Engineer: The target is an Ig-like domain-containing protein from Bacillota.

Target sequence: MIYSGDTVRLKCHFKSLNGQSVDPTNPTLTTYDTDQTQIEQINLDDTNKEDVGVYFVDYQVPDDKQKIIFEFRGEHNSNPIVVRDSLEIKFN

Starting nanobody, numbered sequentially along the chain: DVQLVESGGGLVQPGGSLRLSCVASGFTISDHGIGWVRQAPGKGLEWVSYIFWLGELWYADSVEGRFAISRDNAKNTLYLQMNRLKPEDTAVYYCAKEYSEEEDGILKNKIIAGQGTQVTVSS

Backbone model:
């Protein structure tokens, strides 16, 4: 259960088309509201990395939204890698 | 159930054109990243072109300027217009949808694809 103003760890594992863990080039996390408007874009570096291909962001959820979409994106051998999901946020 | 059905492949001479189609069912094409993956004989899979879920287009360097990806949201259909085809474009072309799967609190990228359509570029 995630509440308005919480910090949540968003975490992904980047894999190549052939299923191998990879460290993408130019990894980012982008968040959007349900109207598809970008809220924030965060460039990821080694401080966001736990292991080969495993990245995280401690993200403070907005206090005025009930749902956001988050997208981890990067490139490997010029191919895009995209991990996207949504996060439900409750008001108290 | 999610299904992707490719069509439009065939035999064409170098310099020719083909248009591939992919009819999707079980999901709304405009809600997802979707594109074309190909596999040449004896080679691995590679993305040829991709539409990010918000509509940004991407092309592999080997096809940029020759191929055009598009979608018709009303028909839930993805297209690939292939112009100035070369023998090295010979491959099975798959329509592929990205999805994410959570395992132990970690999201992983995955794809689901159709059965593919053969494109052969030969004189």
């Amino acid at each position: 259960m995630i509440y308005s103003g919480d910090t949540v760890r968003l975490k992904c594992h980047f894999k190549s088309l052939n299923g191998q863990s990879v460290d993408p080039t130019n990894p980012t996390l982008t968040t959007y509201d349900t109207d598809q408007t970008q809220i924030e874009q965060i460039n990821l570096d080694d401080t966001n990395k736990e292991d080969v291909g495993v990245y995280f962001v401690d993200y403070q959820v907005p206090d005025d939204k009930q749902k956001i979409i988050f997208e981890f994106r990067g490139e490997h051998n010029s191919n895009p890698i995209v991990v996207r999901d949504s996060l439900e946020i409750k008001f108290n | 159930d999610v299904q992707l059905v490719e069509s439009g492949g065939g035999l064409v001479q170098p310099g020719g054109s083909l248009r591939l189609s992919c009819v999707a069912s079980g999901f709304t094409i405009s809600d997802h990243g979707i594109g074309w993956v190909r596999q040449a004989p004896g080679k691995g899979l590679e993305w040829v072109s991709y539409i990010f879920w918000l509509g940004e287009l991407w092309y592999a360097d080997s096809v940029e300027g020759r191929f055009a990806i598009s979608r018709d949201n009303a028909k839930n259909t993805l297209y690939l217009q292939m112009n100035r085809l070369k023998p090295e474009d010979t491959a099975v072309y798959y329509c592929a949808k990205e999805y994410s799967e959570e395992e132990d609190g970690i999201l992983k990228n995955k794809i689901i694809a159709g059965q593919g359509t053969q494109v052969t570029v030969s004189s």

Analyst: All structures and effects here are computed predictions, and none is confirmed by experiment.

Engineer: What does Y50K do in the binder?

Analyst: Tyr50 rests against the target's Pro80. The substitution is predicted to be helpful and enters the parent sequence. Lysine still touches Pro80 and adds a hydrogen bond to its backbone, which may outweigh the binder's Trp47 losing contact with that proline.

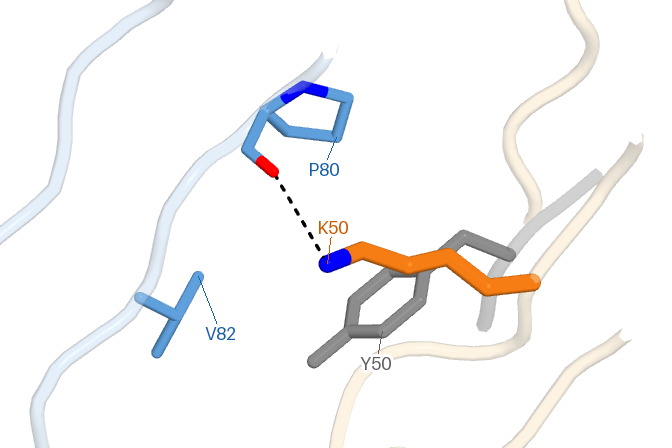
Y50K is shown with the old side chain gray, the new one orange, and target residues Pro80 and Val82 blue. Throughout, dashed lines are the polar contacts of just the one model drawn; some don't hold up in repeat predictions, and the text doesn't count them.

Engineer: How about G105L?

Analyst: Gly105 only grazes the target's Lys11. This variant is expected to be a much weaker binder, so glycine stays. Leucine is just as marginal a contact, which leaves the loss unexplained, though the loop may need a backbone shape that glycine adopts more easily.

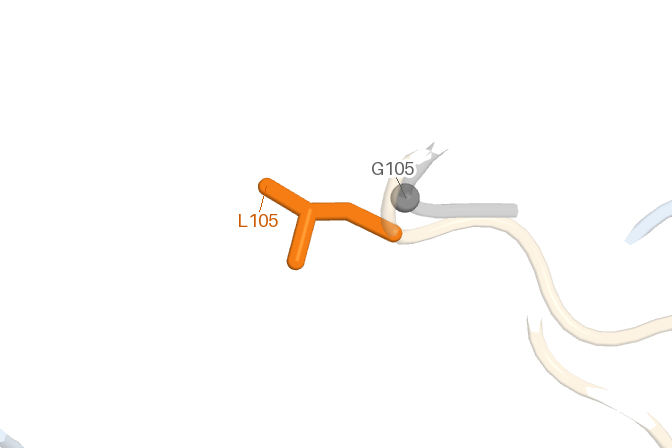
G105L is shown, with no target residue near enough to draw.

Engineer: What happens with W53F+S100D?

Analyst: Trp53 lies against the target's Tyr32, Gln36, Ile69 and Arg84 and hydrogen-bonds to Glu71, while Ser100 bonds to the backbone of that arginine. The predicted effect is strongly negative, and neither substitution is kept. Asp100 preserves the backbone bond and touches target Val83, but Phe53 reaches only Arg84. A smaller ring without tryptophan's NH is a plausible cause, although the aspartate could contribute.

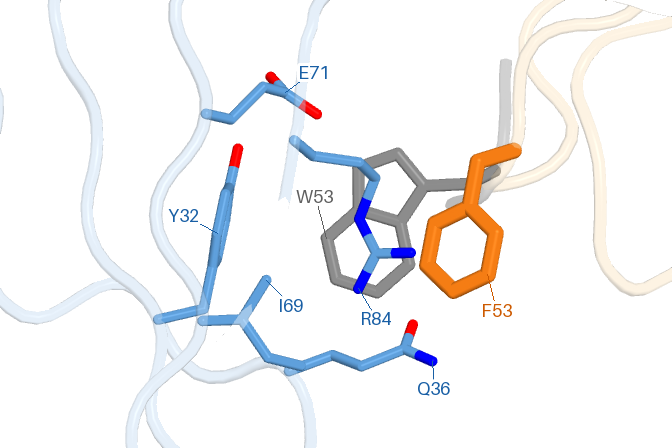
W53F is shown with target Tyr32, Gln36, Ile69, Glu71 and Arg84.

Engineer: And I106R?

Analyst: Ile106 sits along the target strand carrying Lys11, Cys12 and His13. Arginine is expected to hurt and is dropped. It trades Cys12 for target Val54, while the binder's Lys108 gains contact with His13. A branched hydrophobic side chain may suit this strand better than a positive charge beside Lys11.

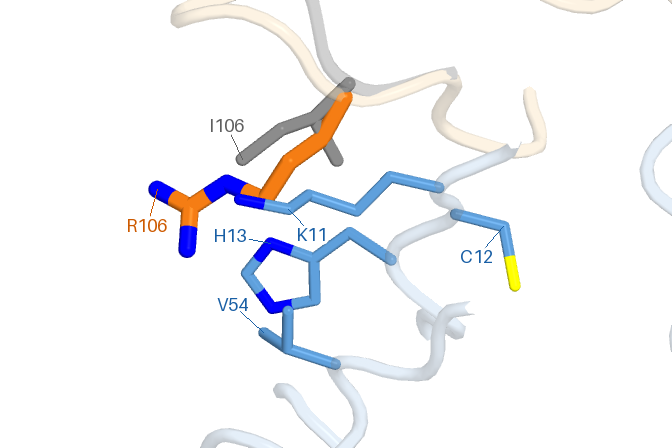
I106R is shown with target Lys11, Cys12, His13 and Val54.

Engineer: What about S100W?

Analyst: Ser100 has its hydrogen bond to the backbone of target Arg84. The substitution is predicted to be very harmful, so serine remains. Tryptophan leans on target Val83 and Arg84 without that bond. The binder's Lys50, Leu107 and Lys108 also lose their packing against target Pro80, Asp85 and Lys15, respectively, suggesting that the bulky ring disturbs the wider fit.

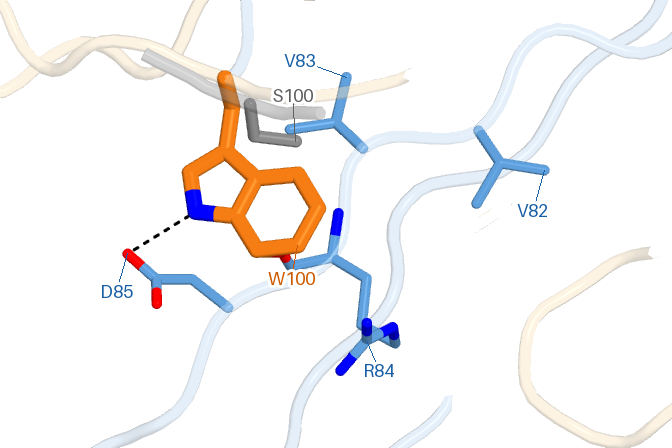
S100W is shown with target Val82, Val83, Arg84 and Asp85.

Engineer: How does N109P fare?

Analyst: Asn109 touches the target's Lys15, Ile81 and Val83 and hydrogen-bonds to the Lys15 backbone. Proline is expected to help and joins the parent sequence. It keeps those neighbours without the bond. The binder's Leu107 gains contact with target Cys12, while its Trp47 loses a backbone hydrogen bond to target Asn79. Proline may steady the loop while offering a nonpolar ring to a largely hydrophobic patch.

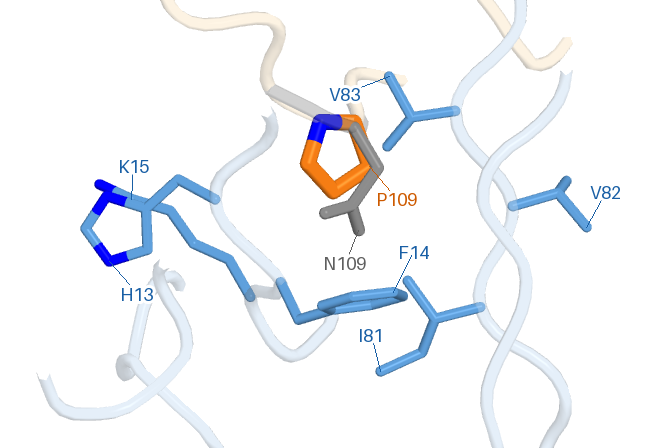
N109P is shown with target residues including Lys15, Ile81 and Val83.

Engineer: What does F52P do?

Analyst: Phe52 covers the target's Arg73, Pro80 and Val82. The change is predicted to be harmless, but brings no gain and is not kept. Proline makes no lasting target contact. The hydrogen bond from binder Trp53 to target Glu71 disappears, as does the salt bridge from binder Glu56 to Arg73. The contacts do not explain why these losses are tolerated.

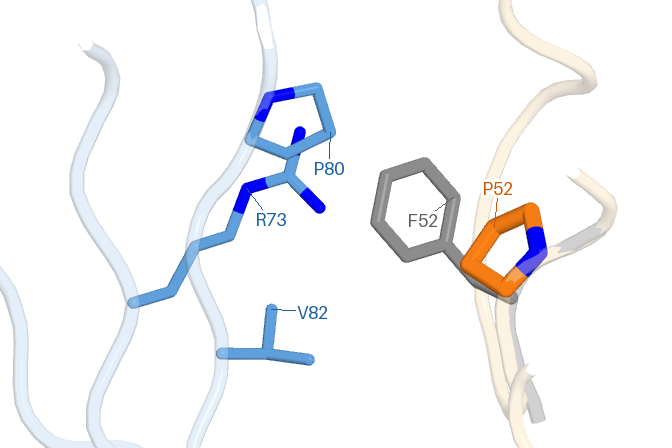
F52P is shown with target Arg73, Pro80 and Val82.

Engineer: And D31T?

Analyst: Asp31 hydrogen-bonds through its backbone to the target's Arg84. The predicted effect is neutral, and the parent sequence stands. Threonine only brushes Arg84, and binder Lys50 loses its bond to target Pro80, so neither bond appears decisive.

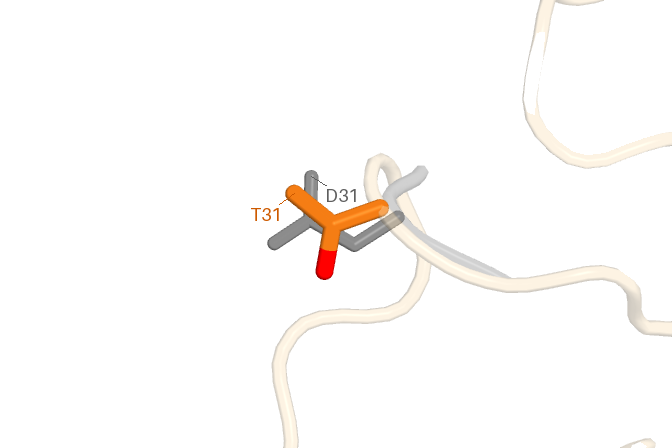
D31T is shown, with no target residue close enough to include.

Engineer: What comes of S100K?

Analyst: In the current parent sequence, Ser100 touches target Val83 as well as bonding to the Arg84 backbone. Predicted binding is about the same, so serine stays. Lysine instead forms a salt bridge with target Asp85, and binder Trp47 regains its bond to Asn79. These gains may be offset by the loss of serine's contacts and of others made by the binder's Val37, Lys50 and Trp58.

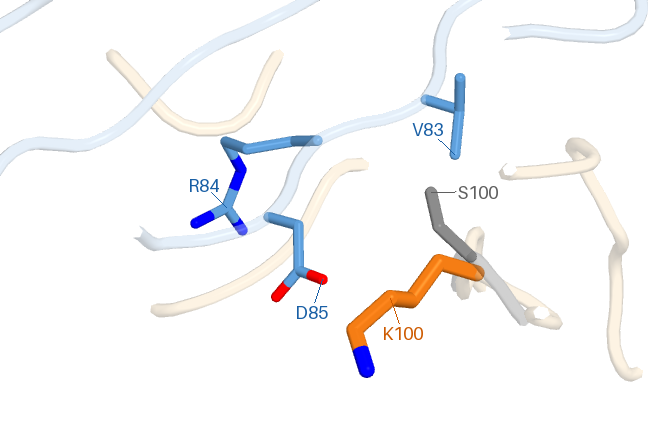
S100K is shown with target Val83, Arg84 and Asp85.

Engineer: How about E98D?

Analyst: Glu98 has no persistent target contact in this parent sequence. Shortening it is expected neither to help nor to hurt, and the change is not carried forward. Aspartate keeps the charge and likewise stays off the target, which may explain the indifference, even though binder Lys50 lets go of target Pro80.

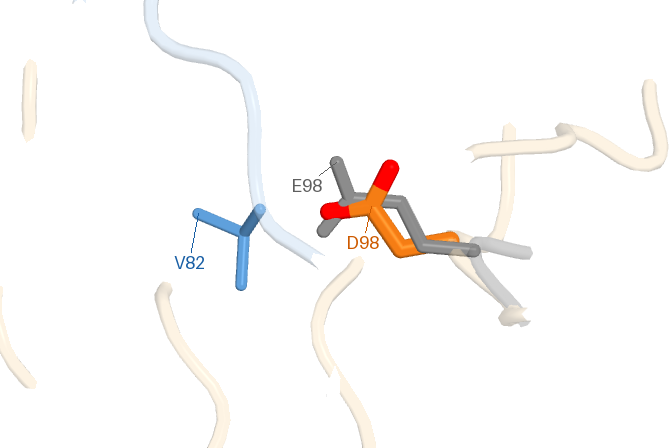
E98D is shown with target Val82.

Engineer: What is the effect of W53D+E56Q?

Analyst: Trp53 spans the target's Tyr32, Gln36, Ile69, Glu71 and Arg84, and Glu56 pairs with target Arg73. This variant is expected to be a weaker binder and is set aside. Asp53 forms a salt bridge with Arg84, while Gln56 holds no target contact. The new charge pair probably cannot replace both the broad aromatic contact and the old salt bridge, but the two effects cannot be separated.

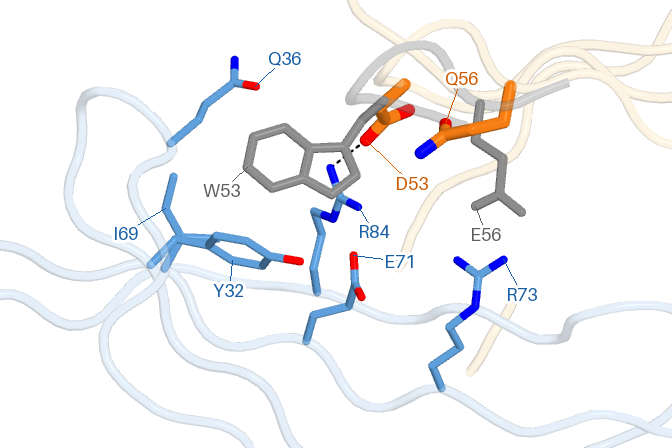
W53D+E56Q is shown with target Tyr32, Gln36, Ile69, Glu71, Arg73 and Arg84.

Engineer: And F52Y+W53N?

Analyst: Phe52 lies on the target's Arg73, Pro80 and Val82, next to the patch that binder Trp53 covers. The pair is predicted to be very harmful and is discarded. Tyr52 keeps Pro80 and Val82 but loses Arg73, and Asn53 scarcely reaches target Arg84. Uncovering the tryptophan's patch is a likely cause, though neither substitution appears alone.

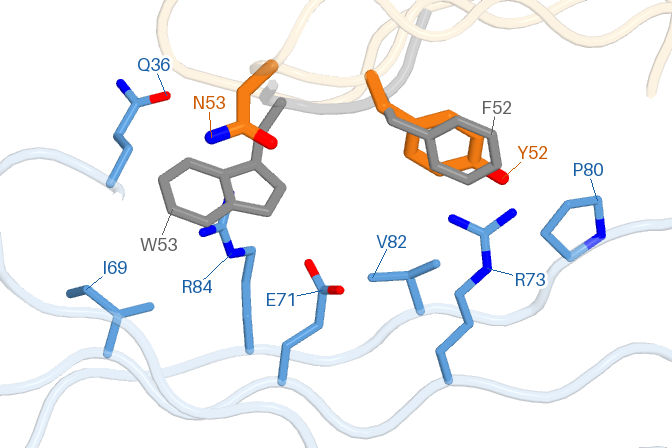
F52Y+W53N is shown with target residues including Glu71, Arg73, Pro80, Val82 and Arg84.

Engineer: What does P109E do?

Analyst: Pro109 nestles against the target's Lys15, Ile81 and Val83. The predicted effect is strongly negative, so proline stays. Glutamate leaves those residues to touch target Val82 and hydrogen-bond to its backbone. That bond seems a poor exchange for proline's nonpolar packing and rigidity.

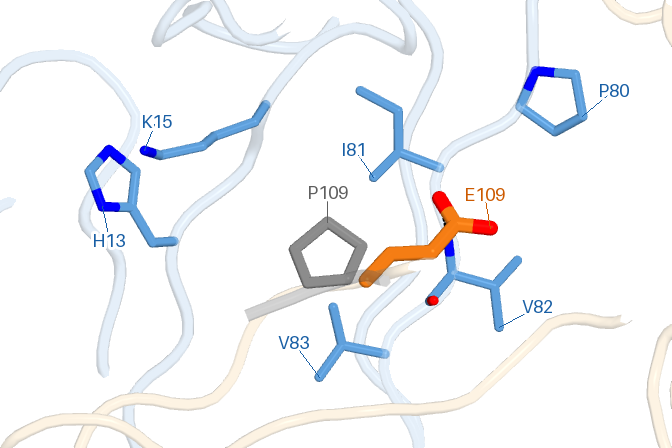
P109E is shown with target residues including Lys15, Ile81, Val82 and Val83.

Engineer: What about W53Q+P109V?

Analyst: Trp53 covers its patch around the target's Tyr32 and Ile69, and Pro109 meets target Lys15, Ile81 and Val83. Replacing both is expected to hurt badly, and the parent sequence is unchanged. Gln53 touches and hydrogen-bonds to target Arg84 alone, while Val109 retains only Val83. Packing shrinks at both sites, and either could account for the loss.

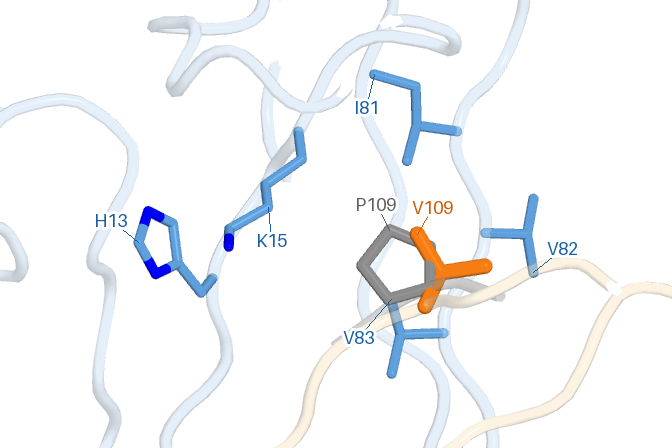
P109V is shown with target His13, Lys15, Ile81, Val82 and Val83.

Engineer: How does W53D+E56W turn out?

Analyst: Besides its packing, Trp53 donates a hydrogen bond to target Glu71, and Glu56 makes the salt bridge to target Arg73. The variant is expected to be a much weaker binder and is not kept. Asp53 pairs with target Arg84 but sits near the like charge of Glu71, and Trp56 finds no stable partner. The loss is larger than with W53D+E56Q, suggesting that, alongside Asp53, position 56 tolerates a bulky ring less well than glutamine.

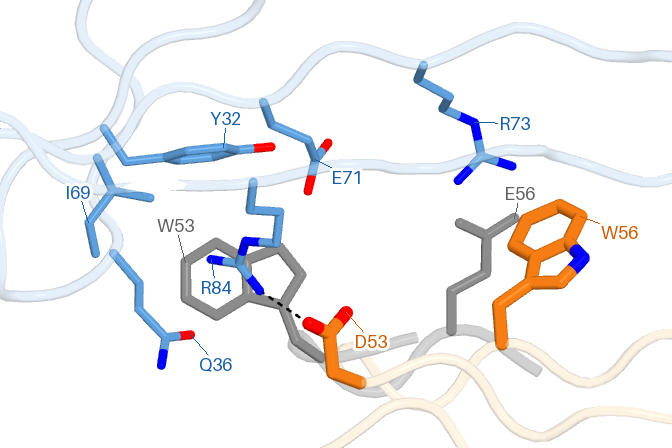
W53D+E56W is shown with target Tyr32, Gln36, Ile69, Glu71, Arg73 and Arg84.

Engineer: What happens with S100K+L107I?

Analyst: Ser100 contacts the target's Val83 and the Arg84 backbone. Leu107 pairs backbone to backbone with target Lys11 and His13 and rests against Cys12, Phe70, Val83 and Asp85. The predicted effect is positive, and both substitutions enter the parent sequence.

Ile107 keeps leucine's contacts and adds Arg84. Lys100 forms its salt bridge with Asp85, although the binder's acidic Glu102 now lies near that aspartate too. Because S100K alone is neutral, the gain points to isoleucine, at least in the presence of Lys100. Its branching close to the backbone may favor the extended shape needed for strand pairing.

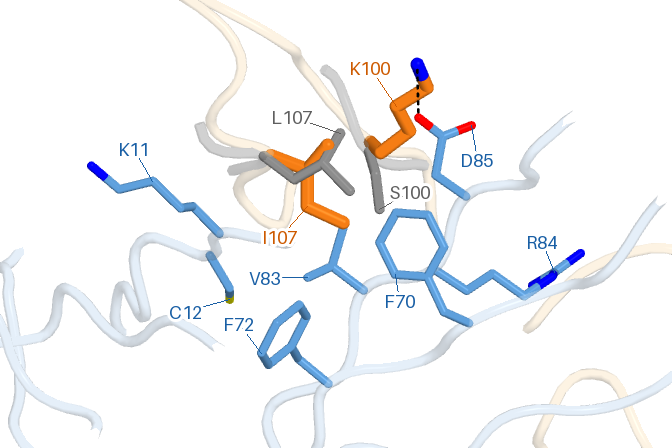
S100K+L107I is shown with target residues including Cys12, Phe70, Val83, Arg84 and Asp85.

Engineer: And I107L+P109S?

Analyst: Ile107 makes the contacts just described, and Pro109 now rests on the target's Ile81 and Val83. This pair is predicted to be very harmful and is dropped. Leu107 keeps the backbone pairing but loses target Cys12, Arg84 and Asp85. Ser109 swaps proline's packing for a hydrogen bond to the backbone of target Val82. The resemblance to P109E suggests that losing proline matters, though the return to leucine probably costs something too.

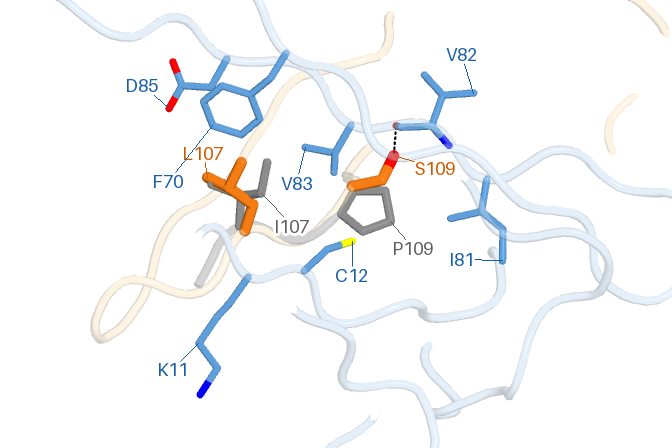
I107L+P109S is shown with target residues including Cys12, Phe70, Ile81, Val82 and Val83.

Engineer: Which design is best overall?

Analyst: The one carrying Y50K+S100K+L107I+N109P. It is expected to be a much stronger binder than the starting nanobody, and its interface is predicted with confidence.

Final sequence: DVQLVESGGGLVQPGGSLRLSCVASGFTISDHGIGWVRQAPGKGLEWVSKIFWLGELWYADSVEGRFAISRDNAKNTLYLQMNRLKPEDTAVYYCAKEYKEEEDGIIKPKIIAGQGTQVTVSS

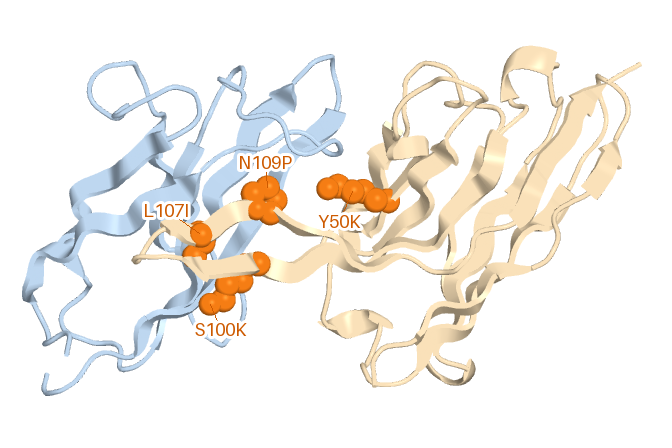
The final complex is shown with the target pale blue, the binder pale orange, and side chains that differ from the start as orange spheres.

Engineer: What does this target want from a binder?

Analyst: The predictions favor a binder loop that pairs with the target's backbone at Lys11 and His13 and presents compact nonpolar side chains. That means Ile106 along the strand, Ile107 against target Phe70 and Val83, and Pro109 on target Ile81 and Val83, with glycine kept at binder position 105. They also favor Trp53, which spans target Tyr32, Gln36, Ile69 and Arg84 and bonds to Glu71. Every variant replacing it fares worse, although each carries another substitution.

Elsewhere in the binder, lysine is preferred to tyrosine at 50, though its bond to target Pro80 does not persist in the final design. Position 100 accepts serine or a lysine that reaches target Asp85, and positions 31, 52 and 98 tolerate threonine, proline and aspartate, respectively. The predictions argue against tryptophan at 100, leucine at 105, arginine at 106, and giving up the packing at 53 or 109 for an isolated polar bond.